The target is a bacterial NUDIX hydrolase, and the sequence shown may be just one domain of it.

Target sequence: MAGFNLRVYGLVINEQQEILLSDERRSGISFTKFPGGGVNENEGILDALHREFREELGSDILSSSFFYFNDFYQNSAFRKEDSLVVFYYLVKIKSDFQLPKGDDLPLGSNDPSDFERFRWVPLKGFMEELLTFPLDREAMKKLIAFHLQ

Starting nanobody, numbered straight along the chain: QVQLVESGGGLVQAGGSLTLSCVASGRTSDLVIMGWFRQAPGKEREFVAAISLVNGSTNYADSVKGRFTISRDDAKNTVYLQMNSLKPEETAVYYCAAISLRGSGRGFEAYQYWGQGTQVTVSS

Predicted structure:
Amino acid sequence: MAGFNLRVYGLVINEQQEILLSDERRSGISFTKFPGGGVNENEGILDALHREFREELGSDILSSSFFYFNDFYQNSAFRKEDSLVVFYYLVKIKSDFQLPKGDDLPLGSNDPSDFERFRWVPLKGFMEELLTFPLDREAMKKLIAFHLQ
Amino acid sequence: QVQLVESGGGLVQAGGSLTLSCVASGRTSDLVIMGWFRQAPGKEREFVAAISLVNGSTNYADSVKGRFTISRDDAKNTVYLQMNSLKPEETAVYYCAAISLRGSGRGFEAYQYWGQGTQVTVSS
């Protein structure tokens, strides 16, 4: 049965004008995205954002404000059965937040290069190609335009 | 949910070639990686190859580099494994598997969806 797949991501900008990104490598395949994830059944979009931040970053969200969503039809490039809708929020987190240490990724895939980590990336000179997913690149273009106003 | 169905297994002589297919169905929009694993009798399941559903980048186990090619056909929701120059020790059940963005597991646990497997037998 076709349906909507909902995701929510946080755009976290620190006082040094850097945005928080997640880098992951799984089975030797790399991708870079914003913190966040899928919206589960029986939770609101902001509930999911709070849950994902606690799970991924160990941090509470102090404030959030809606920024962008794809208001055009988007299916998976791999399959047309589901519609993908992604919500992007501007997020503030605690001023004493410390990046989670990049853990040694457990290498159940037997690939020693697999990892998960977070990093701050300057907004000045940001290359959208750093982001793996096309919708994230679109959101980033809008964020850069908004930020330069 | 996502269902993965493999096909294309069979008997082949050493040095021969075989193409495996994996069709994904269901809620596939969250999938980011599809891959192939294999399990020989009496051995643990091992990684063979993976492909990104986002940008098409690939990774291979060292033992198959240069002989195996993973590819995709987005219109058919299908991932292929072309296996050339097959060796008898590559006799195994081959499994298709997928990683979604919702996944948080490690190692094999990162792969949330698995097919039932297809037998490949390489004779001397």

Every structure and every change in binding described here is a computer model's prediction; none of it was observed in an experiment.

The first variant paired S52→G in CDR2 with L101→M in CDR3. It ranked about the same as the starting design, so neither mutation was carried forward. In the start, the binder's L101 lay against the target's R7, and M101 kept that contact while also reaching F133. Residue 52 brushed the target's I29 before and after. Methionine is about as greasy as leucine and more flexible, which may be why the site took the swap so calmly.

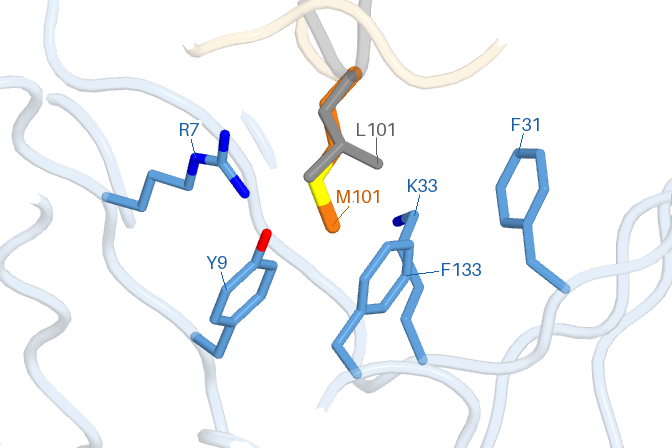
L101→M in the binder, with the old side chain gray, the new one orange and target residues R7, Y9, F31, K33 and F133 blue. Dashes in these pictures mark polar contacts in a single prediction; the description keeps to bonds found in a majority of the models.

L101→M came up again, this time with A110→S, also in CDR3. This variant was a poorer predicted binder, and the running best stayed as it was. A110 had made only light contact with the target's R26, while L101 sat against R7. The model gave no dependable structure for the variant, so its contacts cannot be compared. Since L101→M had just proved neutral beside another mutation, the added polar hydroxyl at 110 is the likelier problem, though that is only an inference.

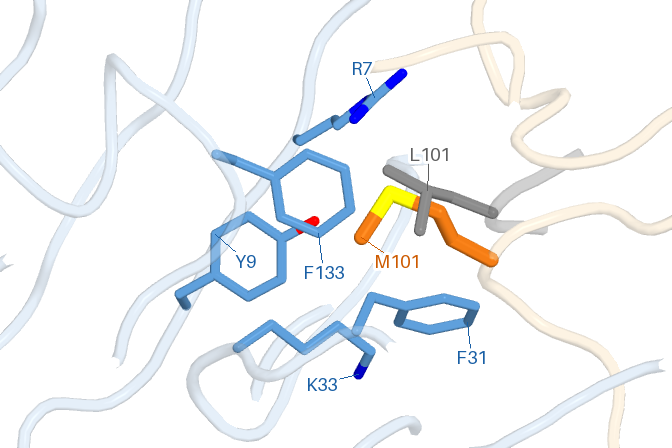
L101→M in the binder, shown with target residues R7, Y9, F31, K33 and F133.

Next came two aromatic replacements, L53→Y in CDR2 and L101→W in CDR3. Together they were predicted to weaken binding greatly, and both were dropped. L53 had rested on the target's F78, and L101 on R7. No trustworthy pose emerged for the pair. Both new side chains are much bulkier than leucine, so crowding is a reasonable suspicion, but the variant cannot say at which site.

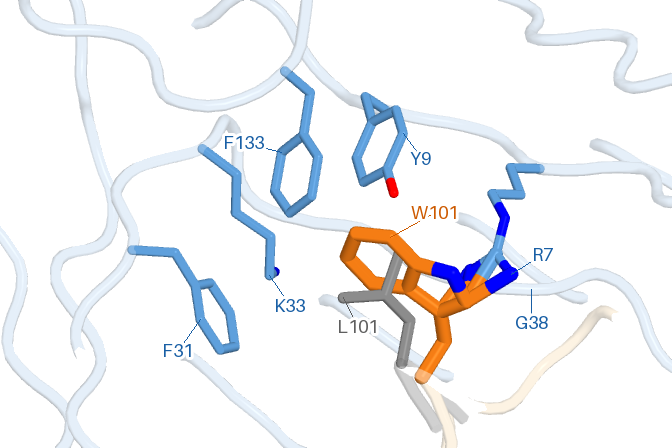
L101→W in the binder, shown with target residues R7, Y9, F31, K33, G38 and F133.

The following variant combined S57→G in CDR2 with Y111→T in CDR3. It ranked worse, leaving the running best unchanged. S57 only grazed the target's I29, whereas Y111 both hydrogen-bonded to S27 and lay against it. The variant's own pose was too uncertain to read. Threonine keeps a hydroxyl but has no aromatic ring, so a loss of contact with S27 may have contributed.

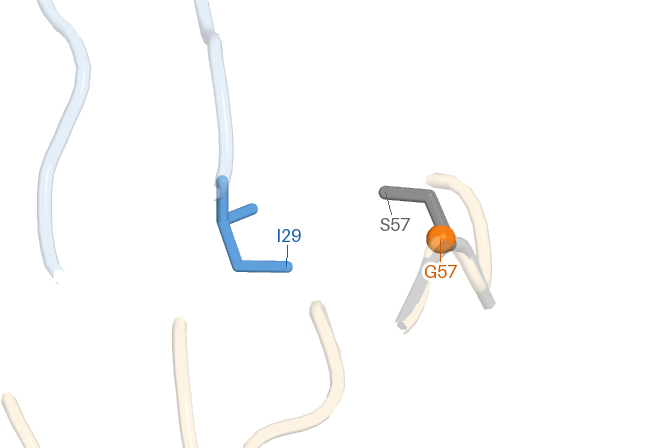
S57→G in the binder, laid onto the earlier design's pose, near target residue I29.

D30→E in CDR1 was then tried with L101→D in CDR3. The result was a poorer predicted binder, and neither mutation was kept. D30 had formed a salt bridge with the target's R7. E30 lost it and merely skimmed N5, while D101 made a salt bridge with R7 instead. Elsewhere, the binder's R27 paired with E41 and its T28 settled on F78. One explanation is that the charge pairing with R7 was moved rather than increased, at the cost of a greasy side chain at 101.

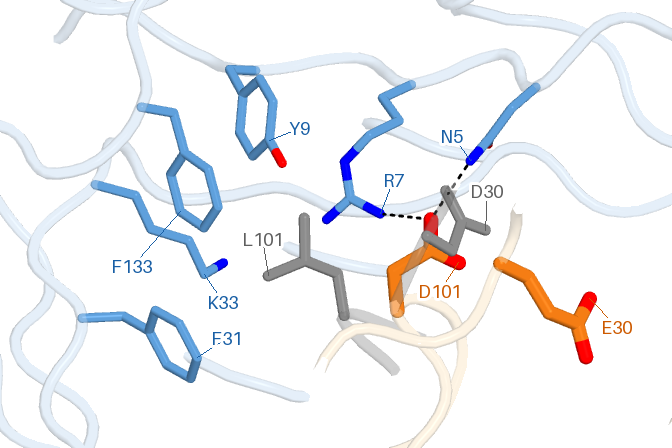
D30→E and L101→D in the binder, shown with target residues N5, R7, Y9, F31, K33 and F133.

I33→Y in CDR1 and Y111→E in CDR3 went in together. The variant was predicted to destabilize the complex severely, so the running best stood. I33 had nestled against the target's R26 and I29, and Y111 had held S27 through a hydrogen bond and direct contact. There was no reliable structure to show what replaced them. Tyrosine is larger and more polar than isoleucine, and glutamate swaps a ring for a negative charge; either change could plausibly hurt.

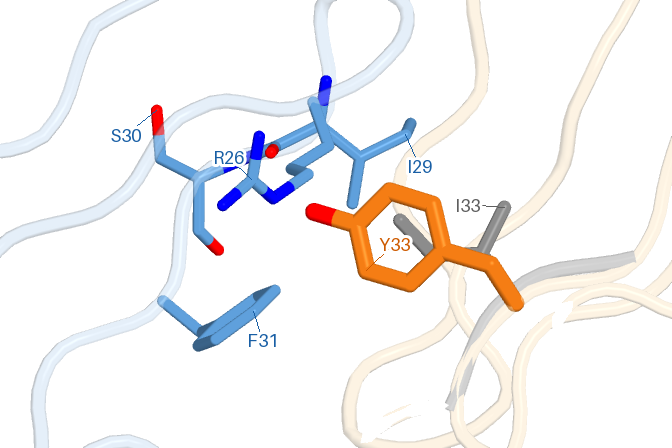
I33→Y in the binder, laid onto the earlier design's pose, near target residues R26, I29, S30 and F31.

Another variant joined G26→H in CDR1 to Y111→S in CDR3. It ranked worse than the running best, which was retained. G26 had come close to the target's R79 without much contact, and Y111 was the residue bonded to S27. Again the model offered no firm pose. Serine, like threonine before it, is far smaller than tyrosine and lacks its ring, which may leave S27 poorly covered, although G26→H could share the blame.

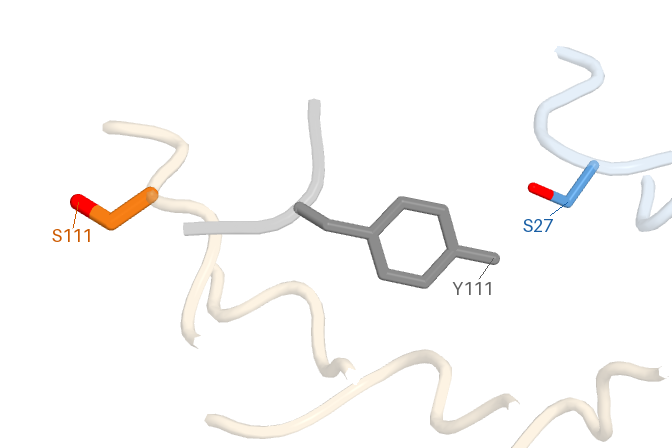
Y111→S in the binder, laid onto the earlier design's pose, near target residue S27.

The two leucines were revisited with L53→W and L101→R. Predicted binding was much weaker, and both mutations were discarded. The contacts at stake were L53 with the target's F78 and L101 with R7; the variant's own contacts could not be modelled with confidence. Arginine at 101 would bring a positive charge toward the positively charged R7, a likely source of repulsion, while tryptophan at 53 is again far bulkier than leucine.

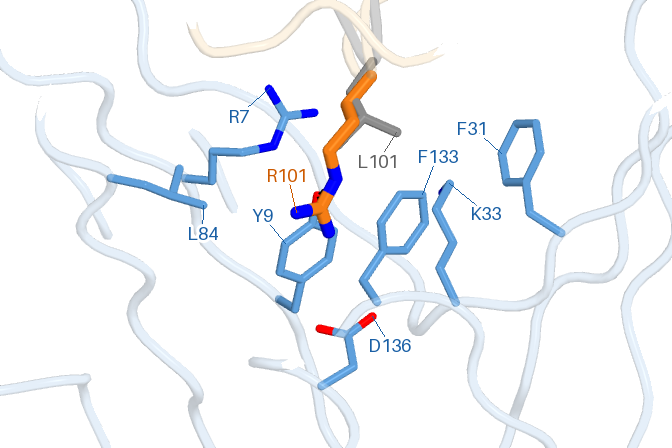
L101→R in the binder, shown with target residues R7, Y9, F31, K33, L84, F133 and D136.

V32→I in CDR1 and A110→T in CDR3 formed a gentler-looking pair. It was nonetheless a poorer predicted binder, and nothing was carried forward. V32 had lightly touched the target's F31 and F133, and A110 had done the same with R26. With no dependable pose and such slight contacts to begin with, the contacts do not explain the drop. Extra size and polarity at 110 are possible culprits, as serine there had also accompanied a worse ranking.

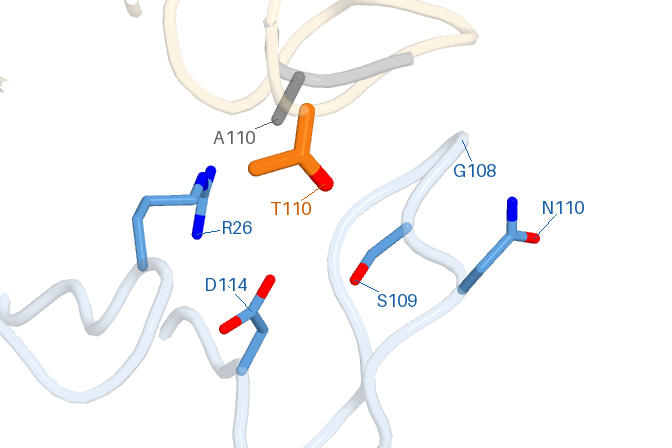
A110→T in the binder, shown with target residues R26, G108, S109, N110 and D114.

A50→Y in CDR2 was tested alongside R102→E in CDR3. This variant ranked far worse, and the running best remained the starting design. A50 had sat just within reach of the target's S27 and I29, and R102 had hydrogen-bonded to N40. The new pose was not reliable. Tyrosine is far larger than alanine, so it may not fit so close to the target; the charge reversal at 102 may matter too.

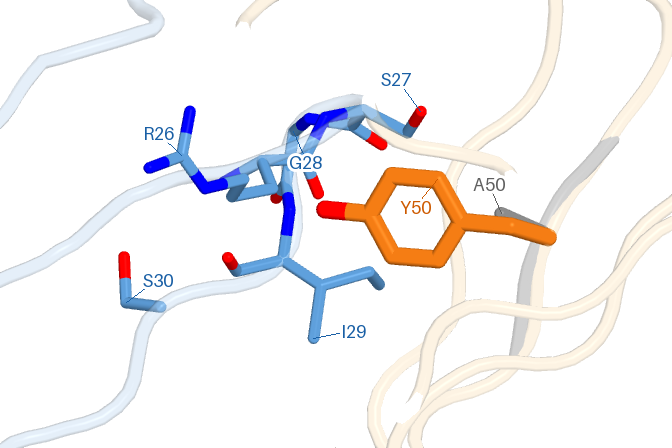
A50→Y in the binder, laid onto the earlier design's pose, near target residues R26, S27, G28, I29 and S30.

Two small CDR1 mutations followed, T28→S and L31→I. This variant was a better predicted binder and became the running best, with both mutations carried forward. L31 had made no steady contact with the target, but I31 lay against F78. T28 had only brushed F78 and R79, while S28 formed a hydrogen bond to N5 through its backbone. The whole pose shifted: V2, I33 and L53 gained contacts with F78, F31 and A77 respectively, while S29 lost its hydrogen bond to N5, and M34 and N77 left F78. The new greasy contact between I31 and F78 is a plausible benefit, but the two mutations were not separated.

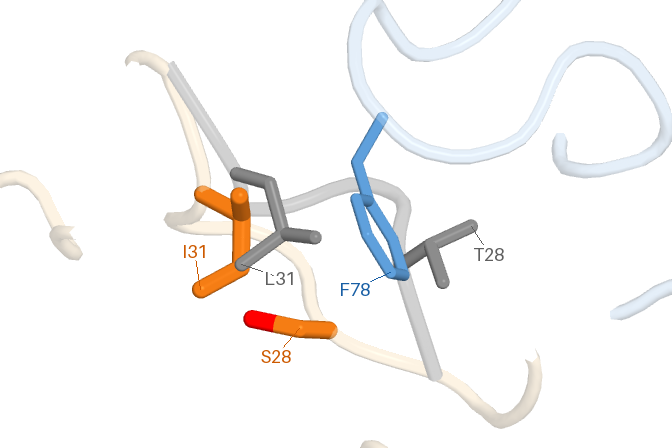
T28→S and L31→I in the binder, with the old binder laid onto the new pose, near target residue F78.

On this new background, I33→W in CDR1 was joined by N59→T in CDR2. The pair was predicted to weaken binding greatly, and it was rejected. I33 now lay against the target's I29 and F31. The side chain of N59 hydrogen-bonded to the backbone of S27 and also touched G28. No confident structure showed their replacements. Tryptophan is much bulkier than isoleucine, and threonine lacks asparagine's amide, so both sites had something to lose.

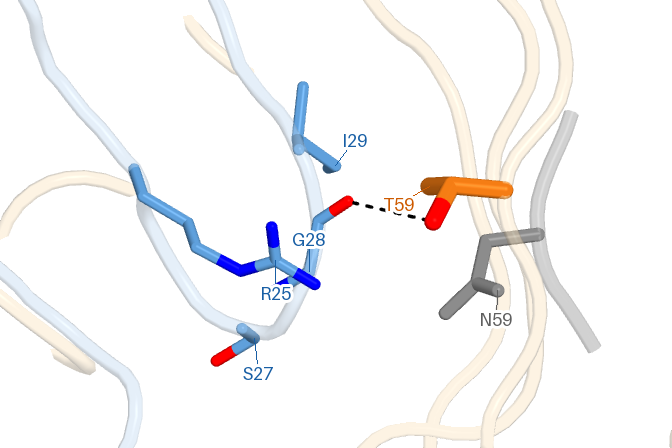
N59→T in the binder, shown with target residues R25, S27, G28 and I29.

S57→D in CDR2 was then combined with L101→M in CDR3. The variant ranked better, so D57 and M101 joined the running best. D57 still just grazed the target's I29, which explains little. L101 had touched F31, K33 and F133; M101 moved to R7 and K33 and gained a backbone-to-backbone hydrogen bond with G38. As the pose shifted, S28 gained hydrogen bonds to N5 and D82, and D30 met N5, while S29 lost its contacts with N5 and R7 and V32 left F133. Methionine's flexibility may have helped it settle, yet the same swap had been neutral earlier, so the credit stays shared.

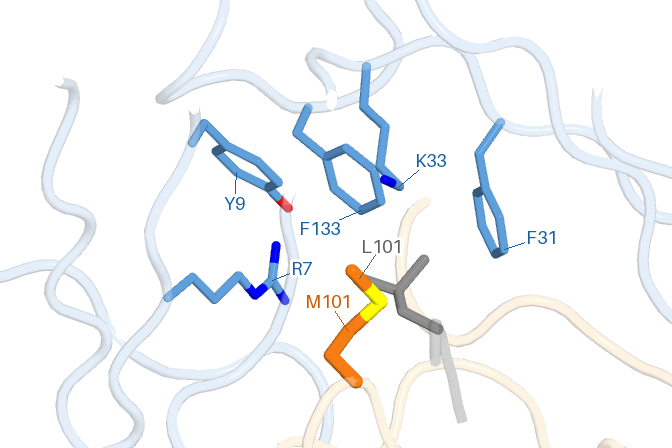
L101→M in the binder, shown with target residues R7, Y9, F31, K33 and F133.

S28→R in CDR1 and M101→D in CDR3 were tried next. Predicted binding fell sharply, and both were left behind. S28 had touched the target's G3 and D82 and hydrogen-bonded to N5 and D82; R28 found no steady partner. D101 did gain a salt bridge with R7 and a hydrogen bond to Y9, but lost the contact with K33 and the bond to G38. The long arginine probably could not replace serine's compact polar contacts, and the new salt bridge did not make up the difference.

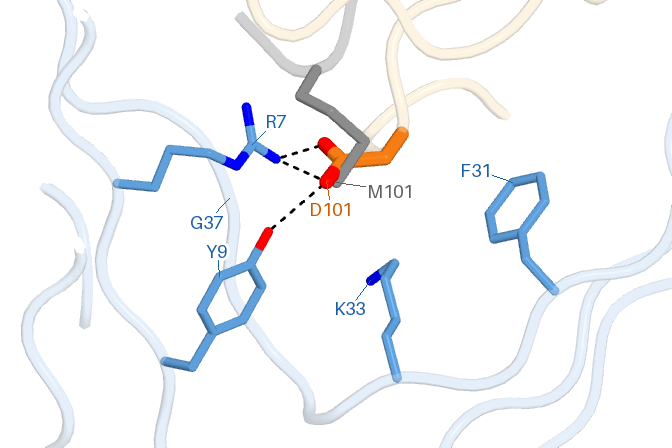
M101→D in the binder, shown with target residues R7, Y9, F31, K33 and G37.

S28→T and V32→L, both in CDR1, made up the following variant. It ranked far worse, and the running best was unchanged. T28 turned to the target's F78 and gave up serine's contacts with G3, N5 and D82. L32 gained contact with F31 and F133, where V32 had only skimmed R7. Meanwhile V2 and I31 came off F78, and L53 came off A77. Threonine's extra methyl group may have favored greasy F78 over the polar partners, though V32→L cannot be excluded as a cause.

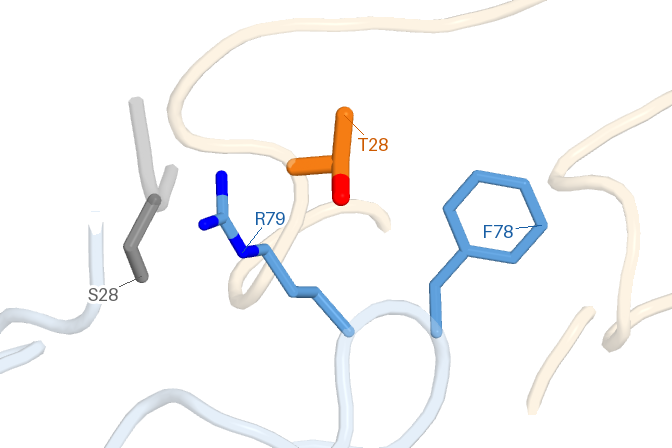
S28→T in the binder, with the old binder laid onto the new pose, near target residues F78 and R79.

Neighboring sites changed again with S29→A and V32→I in CDR1. This was a better predicted binder, and both mutations entered the running best. S29 had lightly touched the target's N5 and F78; A29 stayed in light contact with those and with S76 and D82. I32 now rested against F31, which V32 had not reached. The slightly larger greasy side chain may have helped, but contact with F31 cannot be the whole story, since L32 had it too.

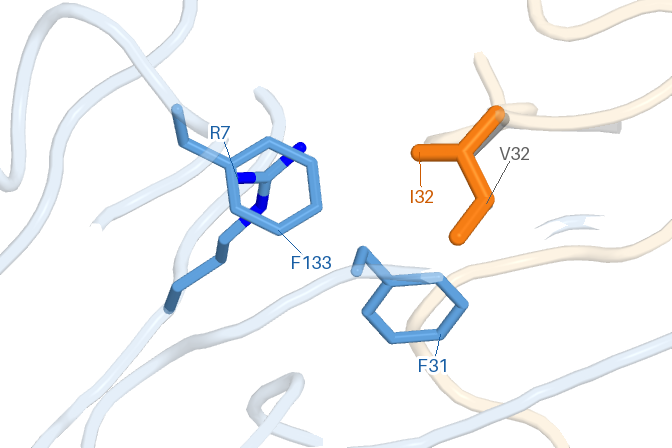
V32→I in the binder, shown with target residues R7, F31 and F133.

In CDR2, S52→P was paired with D57→E. The variant was predicted to destabilize the complex strongly, and it went no further. Locally almost nothing changed: residue 52 still lay against the target's I29, and residue 57 still grazed it. The visible loss was in CDR1, where S28 gave up its contacts with G3, N5 and D82. Proline's rigidity may have disturbed the loop, but the contacts do not show how.

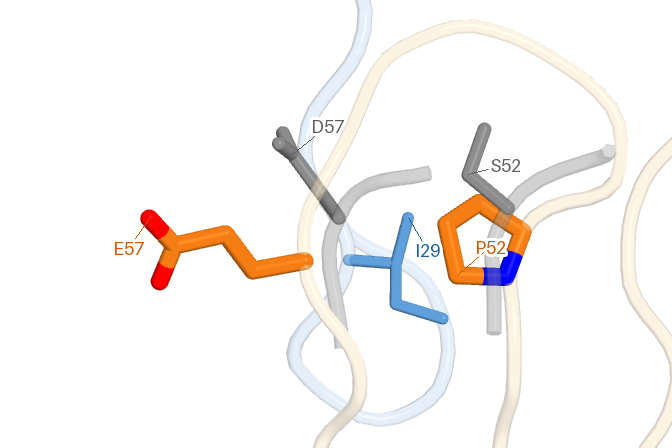
S52→P and D57→E in the binder, shown with target residue I29.

The last variant put A29→K and I31→V into CDR1. It ranked far worse, and neither mutation was adopted. K29 gained a good deal: contact with the target's N5, a backbone hydrogen bond to R7 and a side-chain hydrogen bond to the backbone of V39. V31 still covered F78. But the pose shifted, and S28 again lost G3, N5 and D82. A long, charged lysine in place of small alanine may have forced that trade.

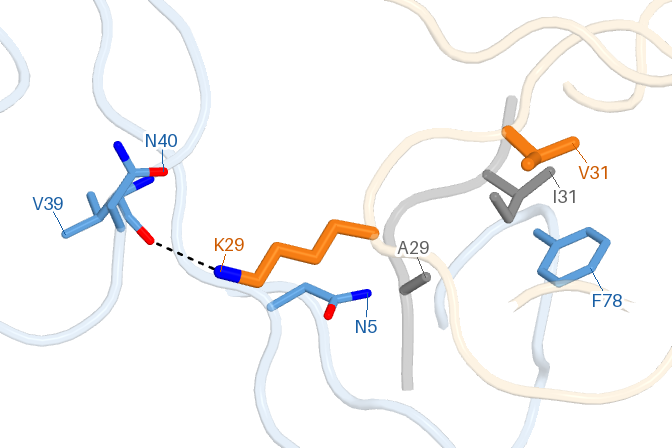
A29→K and I31→V in the binder, shown with target residues N5, V39, N40 and F78.

The overall best was therefore the variant that added S29→A and V32→I. It differs from the start by T28→S, S29→A, L31→I, V32→I, S57→D and L101→M, and is predicted to bind far better.

Best design: QVQLVESGGGLVQAGGSLTLSCVASGRSADIIIMGWFRQAPGKEREFVAAISLVNGDTNYADSVKGRFTISRDDAKNTVYLQMNSLKPEETAVYYCAAISMRGSGRGFEAYQYWGQGTQVTVSS

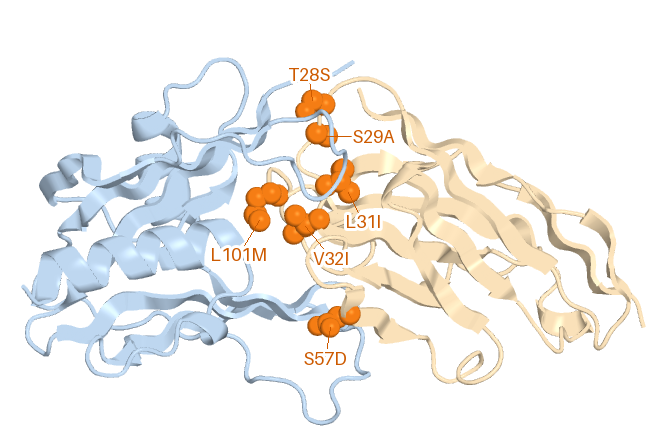
The whole final complex, with the target pale blue, the binder pale orange and the side chains that differ from the start as orange spheres.

What the predictions favor is a snug, mostly greasy surface with a few well-placed polar contacts. The target's F78 wants modest hydrophobic side chains, supplied by A24, I31 and L53; aromatic residues at 53 fared very badly, though always alongside a change at 101. Near I29 and F31, isoleucine suits position 33, and both larger aromatics tried there came with steep losses. Position 32 is less settled: isoleucine appeared in one better and one worse variant, and leucine in a much worse one.

Position 28 seems to call for a small polar residue. S28 reaches G3, N5 and D82, and each later variant that lost those contacts ranked far worse. Next to it, alanine at 29 looks preferable to lysine. D30 offers R7 a salt bridge, while position 101 favors a flexible, greasy side chain: aspartate there paired with R7 twice, and both variants still ranked worse.

At S27, Y111 and N59 are worth keeping. Threonine, serine and glutamate at 111 all came with losses, as did threonine at 59. Position 110 seems best left as alanine, and position 52 as serine, with glycine tolerated and proline best avoided. Aspartate at 57 came with a gain that its contacts do not explain. R106 and G107 add hydrogen bonds to D114, and D74 a salt bridge to K80, but none of these three was tested by mutation. Because every variant carried two mutations, these are leanings to test one at a time, not settled rules.